# Designing a minibinder for a chromo domain-containing protein

The target is a chromo domain-containing protein from Astrocoeniina.

Target sequence: MSDLVGFEVPKMDWTPGPDLLTRFKRFRQKCELLLDGPLKARDGTQKCKYVLLWSGDYGIDLFNTWSLTEDQQKDLKEYWKRFEDHVKPQANHILNRYYLRGLKQNNRP

Starting binder: QSLLEIVEHAPLTEEGVRRVMQFLLRLAQNTDDEAIIDEIFNLFDRVLERYIAARAAARRRRRHQ

Here is the predicted structure of the unmutated complex.
């Protein structure tokens, strides 16, 4: 079976839990399929913005706290590093604060 | 309704911009012409910039003193 679901726009699920890091790694893999496939010719700066969109409002809010330099904003590896650091077990307390403030999704998954 | 009109009037929400990108990716699947693919995503990039800027502006308003 060869469904081309890899062209579906990825969405990151930031819900706290023991599989959060695994969900992030799968999200990154889906993003890389698009960035290395139909979007391979797009500029690196634009690829970073696509990843921000795919990460959702929560991911964009994180980005706005990082105060990246102009050069860092063009480097997708910086975004992956920052996102991964956020979802590692020692950083999960930030996600819990975000959910306790009532900013969780109200829609079906 | 033209492609430009659809993209320019997309709701500036995560869901709205995501739906536009999904639509454009499916259009790109149906062509091998790199110039057409580039034009499609040049159009989308303008919408994406507005959405990201609107998100940053909304965050500043919530934090104003």
């Amino acid at each position: 079976m060869s469904d081309l679901v890899g062209f579906e726009v990825p969405k990151m699920d930031w819900t706290p839990g023991p599989d959060l890091l695994t969900r992030f790694k799968r999200f990154r893999q889906k993003c890389e399929l698009l960035l290395d496939g139909p979007l391979k010719a797009r500029d690196g700066t634009q690829k970073c913005k696509y990843v921000l969109l795919w990460s959702g409002d929560y991911g964009i809010d994180l980005f706005n706290t990082w105060s990246l330099t102009e050069d860092q904003q063009k480097d997708l590896k910086e975004y992956w590093k920052r996102f991964e650091d956020h979802v590692k077990p020692q950083a999960n307390h930030i996600l819990n604060r975000y959910y306790l403030r009532g900013l969780k999704q109200n829609n079906r998954p | 309704q033209s492609l430009l009109e659809i993209v320019e009037h997309a709701p500036l929400t995560e869901e709205g911009v995501r739906r536009v990108m999904q639509f454009l990716l499916r259009l790109a699947q149906n062509t091998d012409d790199e110039a057409i693919i580039d034009e499609i995503f040049n159009l989308f990039d303008r919408v994406l910039e507005r959405y990201i800027a609107a998100r940053a502006a909304a965050r500043r308003r919530r934090r104003h003193q």

Every structure and outcome here comes from computer prediction, and none from a laboratory measurement.

## F to N at position 41

The binder's F41 rests against the target's L39 and R42. Is asparagine here bad news for predicted binding?

Yes, it suffers badly. The mutant has no reliable pose, perhaps because asparagine is too short and polar to cover this patch. The starting design remains the running best.

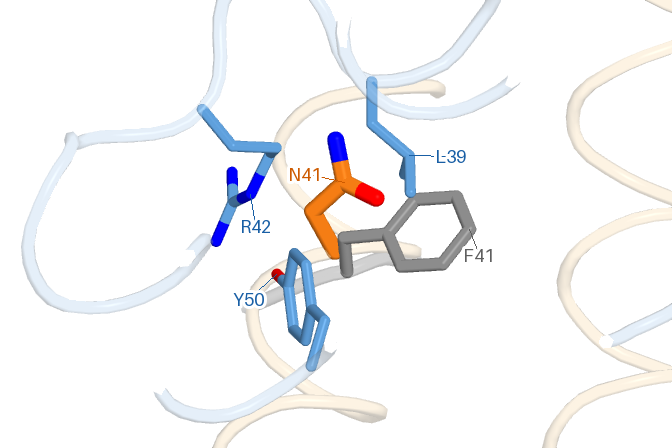
F to N at position 41, overlaid on the earlier pose near target L39, R42 and Y50, with the old side chain gray, the new one orange and target residues blue. Here and below, any dashes link polar atoms that lie close in one sampled model; some don't hold up in repeat predictions, and the text doesn't count them.

## E to R at position 15

The binder's E15 makes no lasting target contact. If it became arginine, would predicted binding suffer?

Yes, it would. Arginine finds no steady partner either, and the binder's E14 loses its hydrogen bond to the backbone of target D57. The charge reversal may act indirectly.

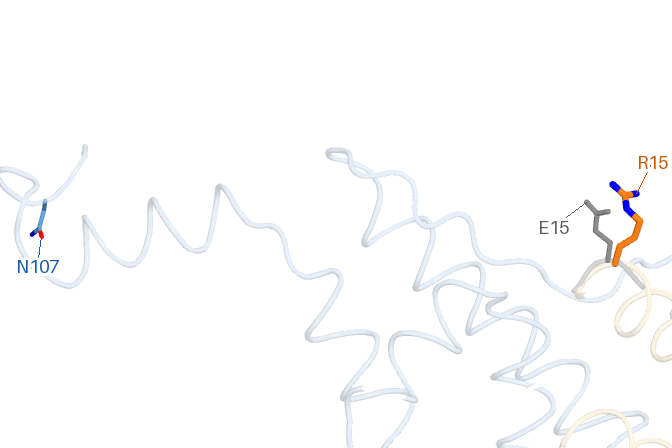
E to R at position 15, with target N107.

## L to E at position 48

The binder's L48 nestles against target K49, Y50 and L53. What is the impact of glutamate on predicted binding strength?

It falls sharply, and no dependable pose emerges. Burying a charge against this largely nonpolar surface is probably too costly.

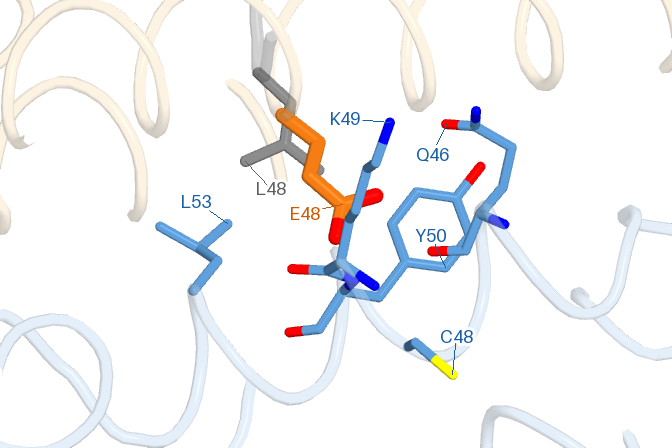
L to E at position 48, overlaid on the earlier pose near target K49, Y50 and L53.

## R to Y at position 18

The binder's R18 touches target V9 and K11 and hydrogen-bonds to the backbones of P10 and W54. Is tyrosine bad news?

Yes, predicted binding suffers greatly. Tyrosine bonds to the target backbone at L53 and W54 but misses P10, and the binder's E14 loses its hold on target G56 and D57. The ring seems a poor replacement for arginine's several hydrogen-bond donors.

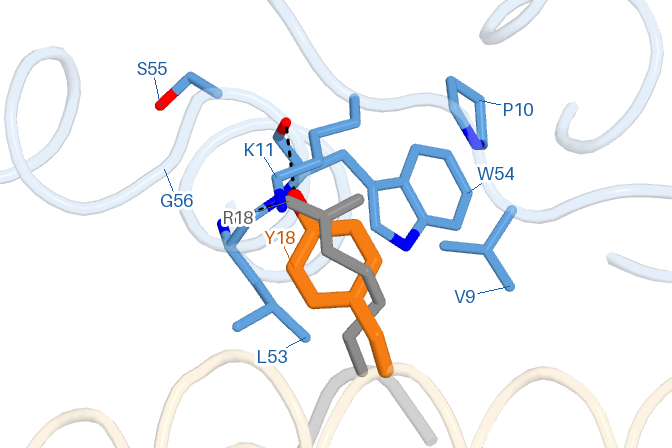
R to Y at position 18, with target V9, P10, K11, L53 and W54.

## E to Y at position 14

The binder's E14 lies against target G56 and hydrogen-bonds to the backbone of D57, despite that residue's matching charge. Would binding suffer with tyrosine?

Yes, the predicted loss is large. Tyrosine touches target K11, L53 and G56 and bonds to the W54 backbone, but the D57 bond disappears, as does the one from binder R18 to target P10. The new contacts apparently cannot replace these.

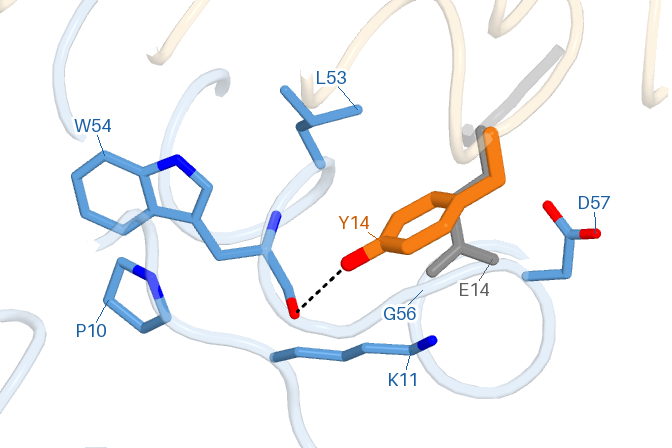
E to Y at position 14, with target K11, L53, W54, G56 and D57.

## R to Y at position 59

The binder's R59 only grazes target D61, N64 and T65. How does tyrosine affect binding strength?

Predicted strength increases. Tyrosine settles against target N64 and T65, while the binder's R62 gains a salt bridge to target D61. A flat ring may fit this helix end better than a flexible chain. This mutant becomes the running best.

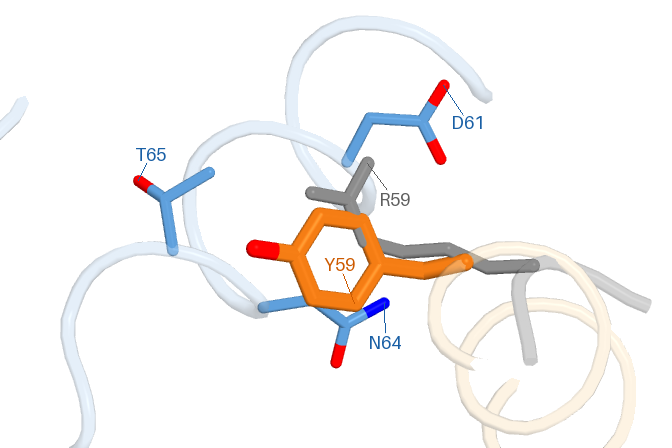
R to Y at position 59, with target D61, N64 and T65.

## E to D at position 34

The binder's E34 has no consistent partner on the target. Is aspartate bad news?

No, the prediction is about neutral. Aspartate keeps the charge and likewise stays out of the interface, which probably explains the tolerance. The substitution is not kept.

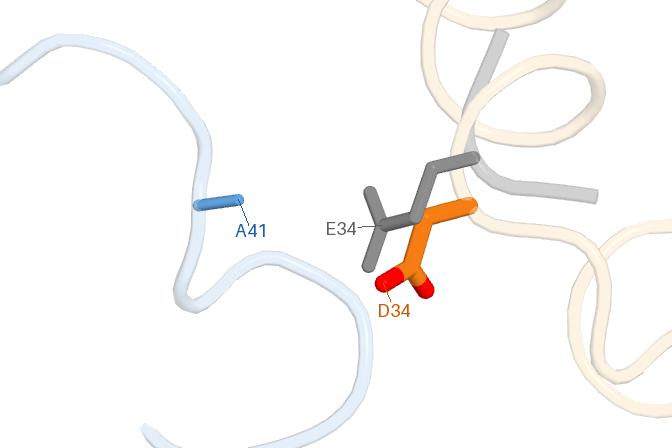
E to D at position 34, with target A41.

## F to Y at position 41

In the running best, F41 still leans on target L39 and R42. If it became tyrosine, would binding suffer?

No, it is predicted to hold roughly steady. The ring keeps both contacts, and the hydroxyl seems to add little. The running best retains phenylalanine.

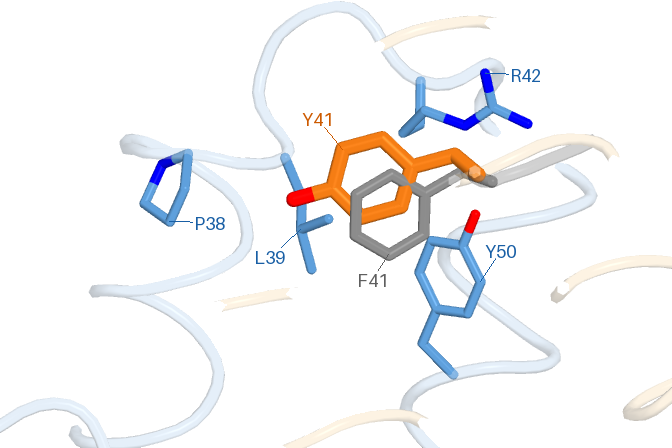
F to Y at position 41, with target P38, L39, R42 and Y50.

## E to S at position 14

The binder's E14 meets target G56 and the D57 backbone. What does serine do to binding strength?

Predicted strength decreases. Serine only brushes target L53, G56 and D57, and seems too short to make the backbone bond that tyrosine also lost.

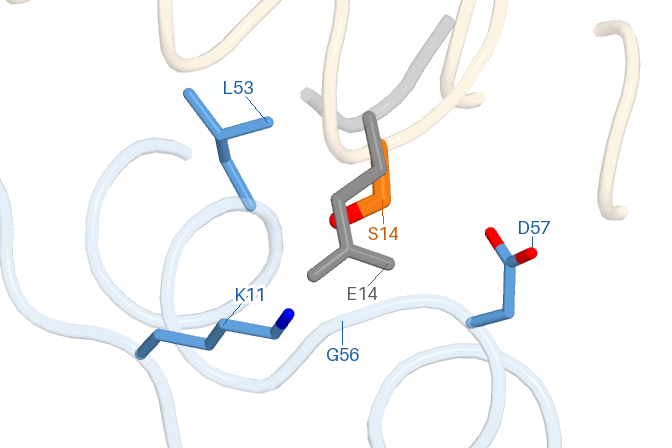
E to S at position 14, with target L53, G56 and D57.

## Q to K at position 29

The binder's Q29 sits against target F7. Is lysine bad news?

No, predicted binding hardly changes. Lysine touches F7 too, suggesting that either long side chain serves in this pose. Glutamine stays.

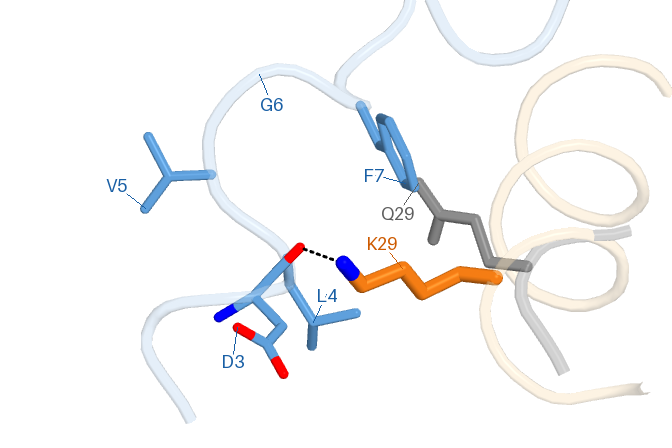
Q to K at position 29, with target residues D3 through F7.

## F to K at position 41

The binder's F41 covers target L39 and R42. If it became lysine, would binding suffer?

No, predicted binding would improve. Lysine forms a salt bridge with target D3, lies against L4 and P38, and hydrogen-bonds to the P38 backbone. The target's N-terminal segment also meets binder L25 and A28, although binder V17, R18 and M21 each lose a contact.

Lysine probably supplies the nonpolar reach that asparagine lacks, plus a charge that neither ring offers. It joins Y59 in the running best.

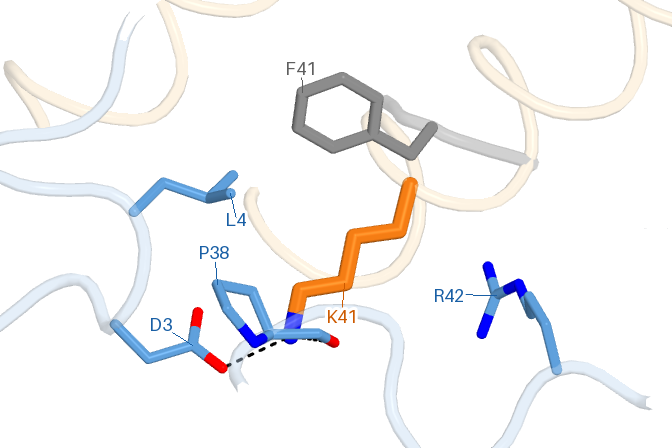
F to K at position 41, with the earlier binder overlaid on the mutant's pose near target D3, L4, P38 and R42.

## Q to G at position 29

The binder's Q29 now touches target L4 and V5 and hydrogen-bonds to the backbones of L4 and F7. What is the impact of glycine?

Predicted binding strength drops steeply. Glycine merely skims target S2 and V5, and binder F44 loses target L4. Removing the side chain likely loosens the target's N-terminal segment, and glycine may also weaken the binder's helix.

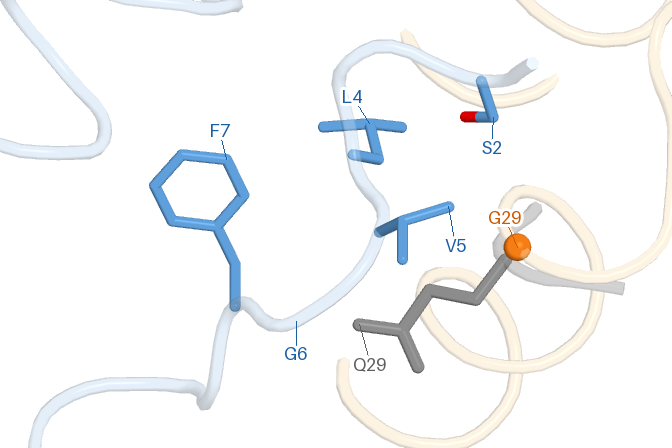
Q to G at position 29, with target S2, L4, V5 and F7.

## R to K at position 18

The binder's R18 still bonds to the target backbone at P10 and W54 and touches K11. Is lysine bad news?

Yes, predicted binding suffers severely, with no trustworthy pose. Together with the tyrosine result, this suggests that the site needs arginine's branched, hydrogen-bonding tip and that charge alone is insufficient.

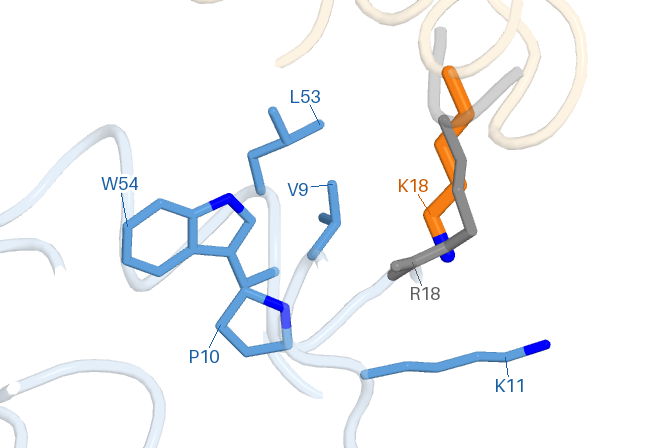
R to K at position 18, with target P10, K11 and W54.

## E to I at position 49

The binder's E49 forms a salt bridge with target K49. If it became isoleucine, would binding suffer?

Yes, it is predicted to weaken. Isoleucine makes no steady target contact, so the missing charge pair is the likely cause.

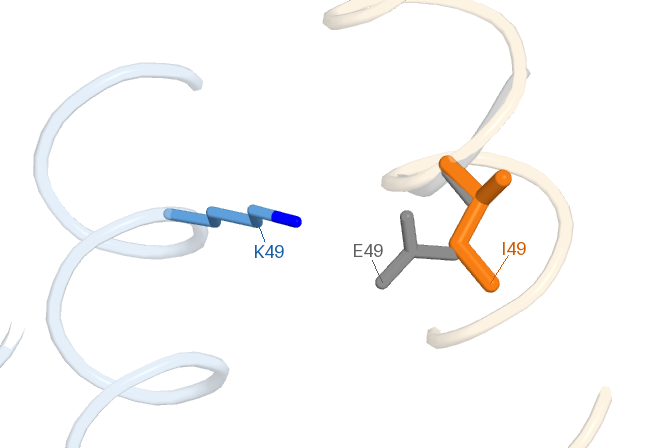
E to I at position 49, with target K49.

## E to K at position 14

The binder's E14 rests on target G56 and D57, bonding to the latter's backbone. How does lysine affect binding strength?

Predicted strength falls sharply, and no convincing pose remains. Although lysine could complement D57's charge, it cannot accept a hydrogen bond from a backbone amide, which may be glutamate's essential role.

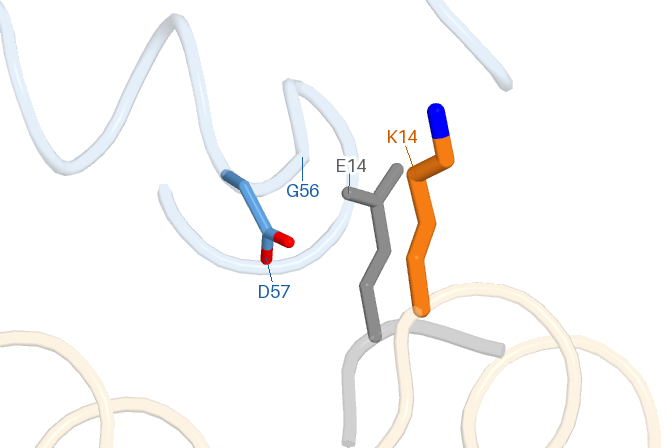
E to K at position 14, with target G56 and D57.

## A to N at position 28

The binder's A28 shares a backbone hydrogen bond with target S2. Is asparagine bad news?

Yes, predicted binding suffers heavily, and the pose becomes uncertain. The larger side chain may crowd the target's N-terminal segment, and it favors a helix less than alanine does.

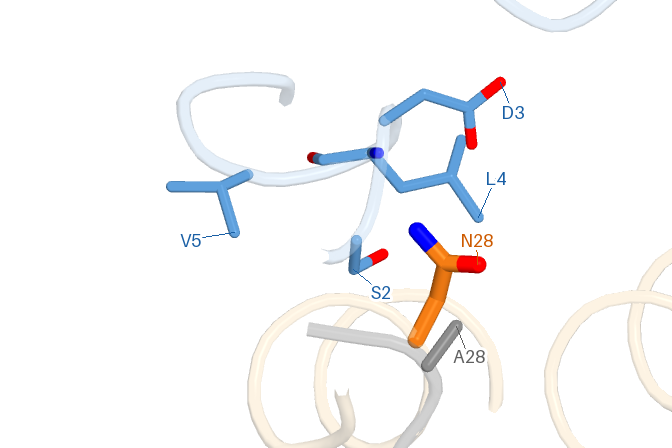
A to N at position 28, overlaid on the earlier pose near target S2, D3, L4 and V5.

## What this target wants from a binder

The best design carries two substitutions, R to Y at position 59 and F to K at position 41. It is predicted to bind far better than the starting design, with a confidently modelled interface.

Its sequence: QSLLEIVEHAPLTEEGVRRVMQFLLRLAQNTDDEAIIDEIKNLFDRVLERYIAARAAAYRRRRHQ

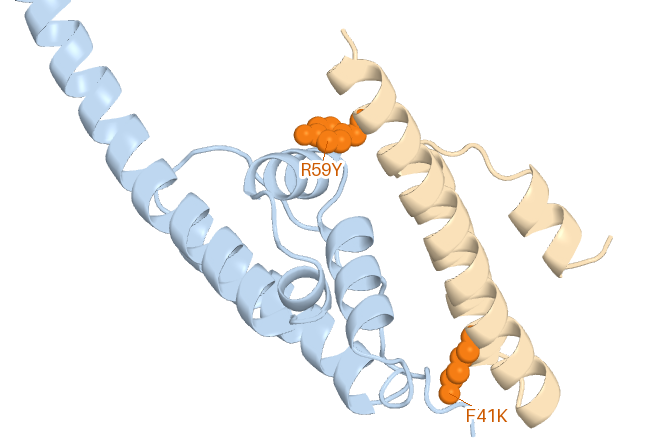
The whole final complex, with the target pale blue, the binder pale orange and the side chains that differ from the start as orange spheres.

The predictions favor binder side chains that grip the target's backbone: glutamate at 14, arginine at 18 and glutamine at 29. Lysine was tolerated at 29, but only tested before position 41 changed. They also favor nonpolar leucine at 48, acidic glutamate at 49 and tyrosine at 59. Lysine at 41 and small alanine at 28 appear to suit the target's N-terminal segment.

Binder M21, L25, F44 and Y51 add nonpolar contacts, while D45 pairs with target R42 and R55 with target D57 and D61. These positions were not varied, so their importance is untested.

The predictions argue against replacing binder E14 or R18, even with seemingly sensible charges. They also disfavor a buried charge at 48, asparagine at 28 or 41, glycine at 29, loss of the acid at 49 and charge reversal at 15.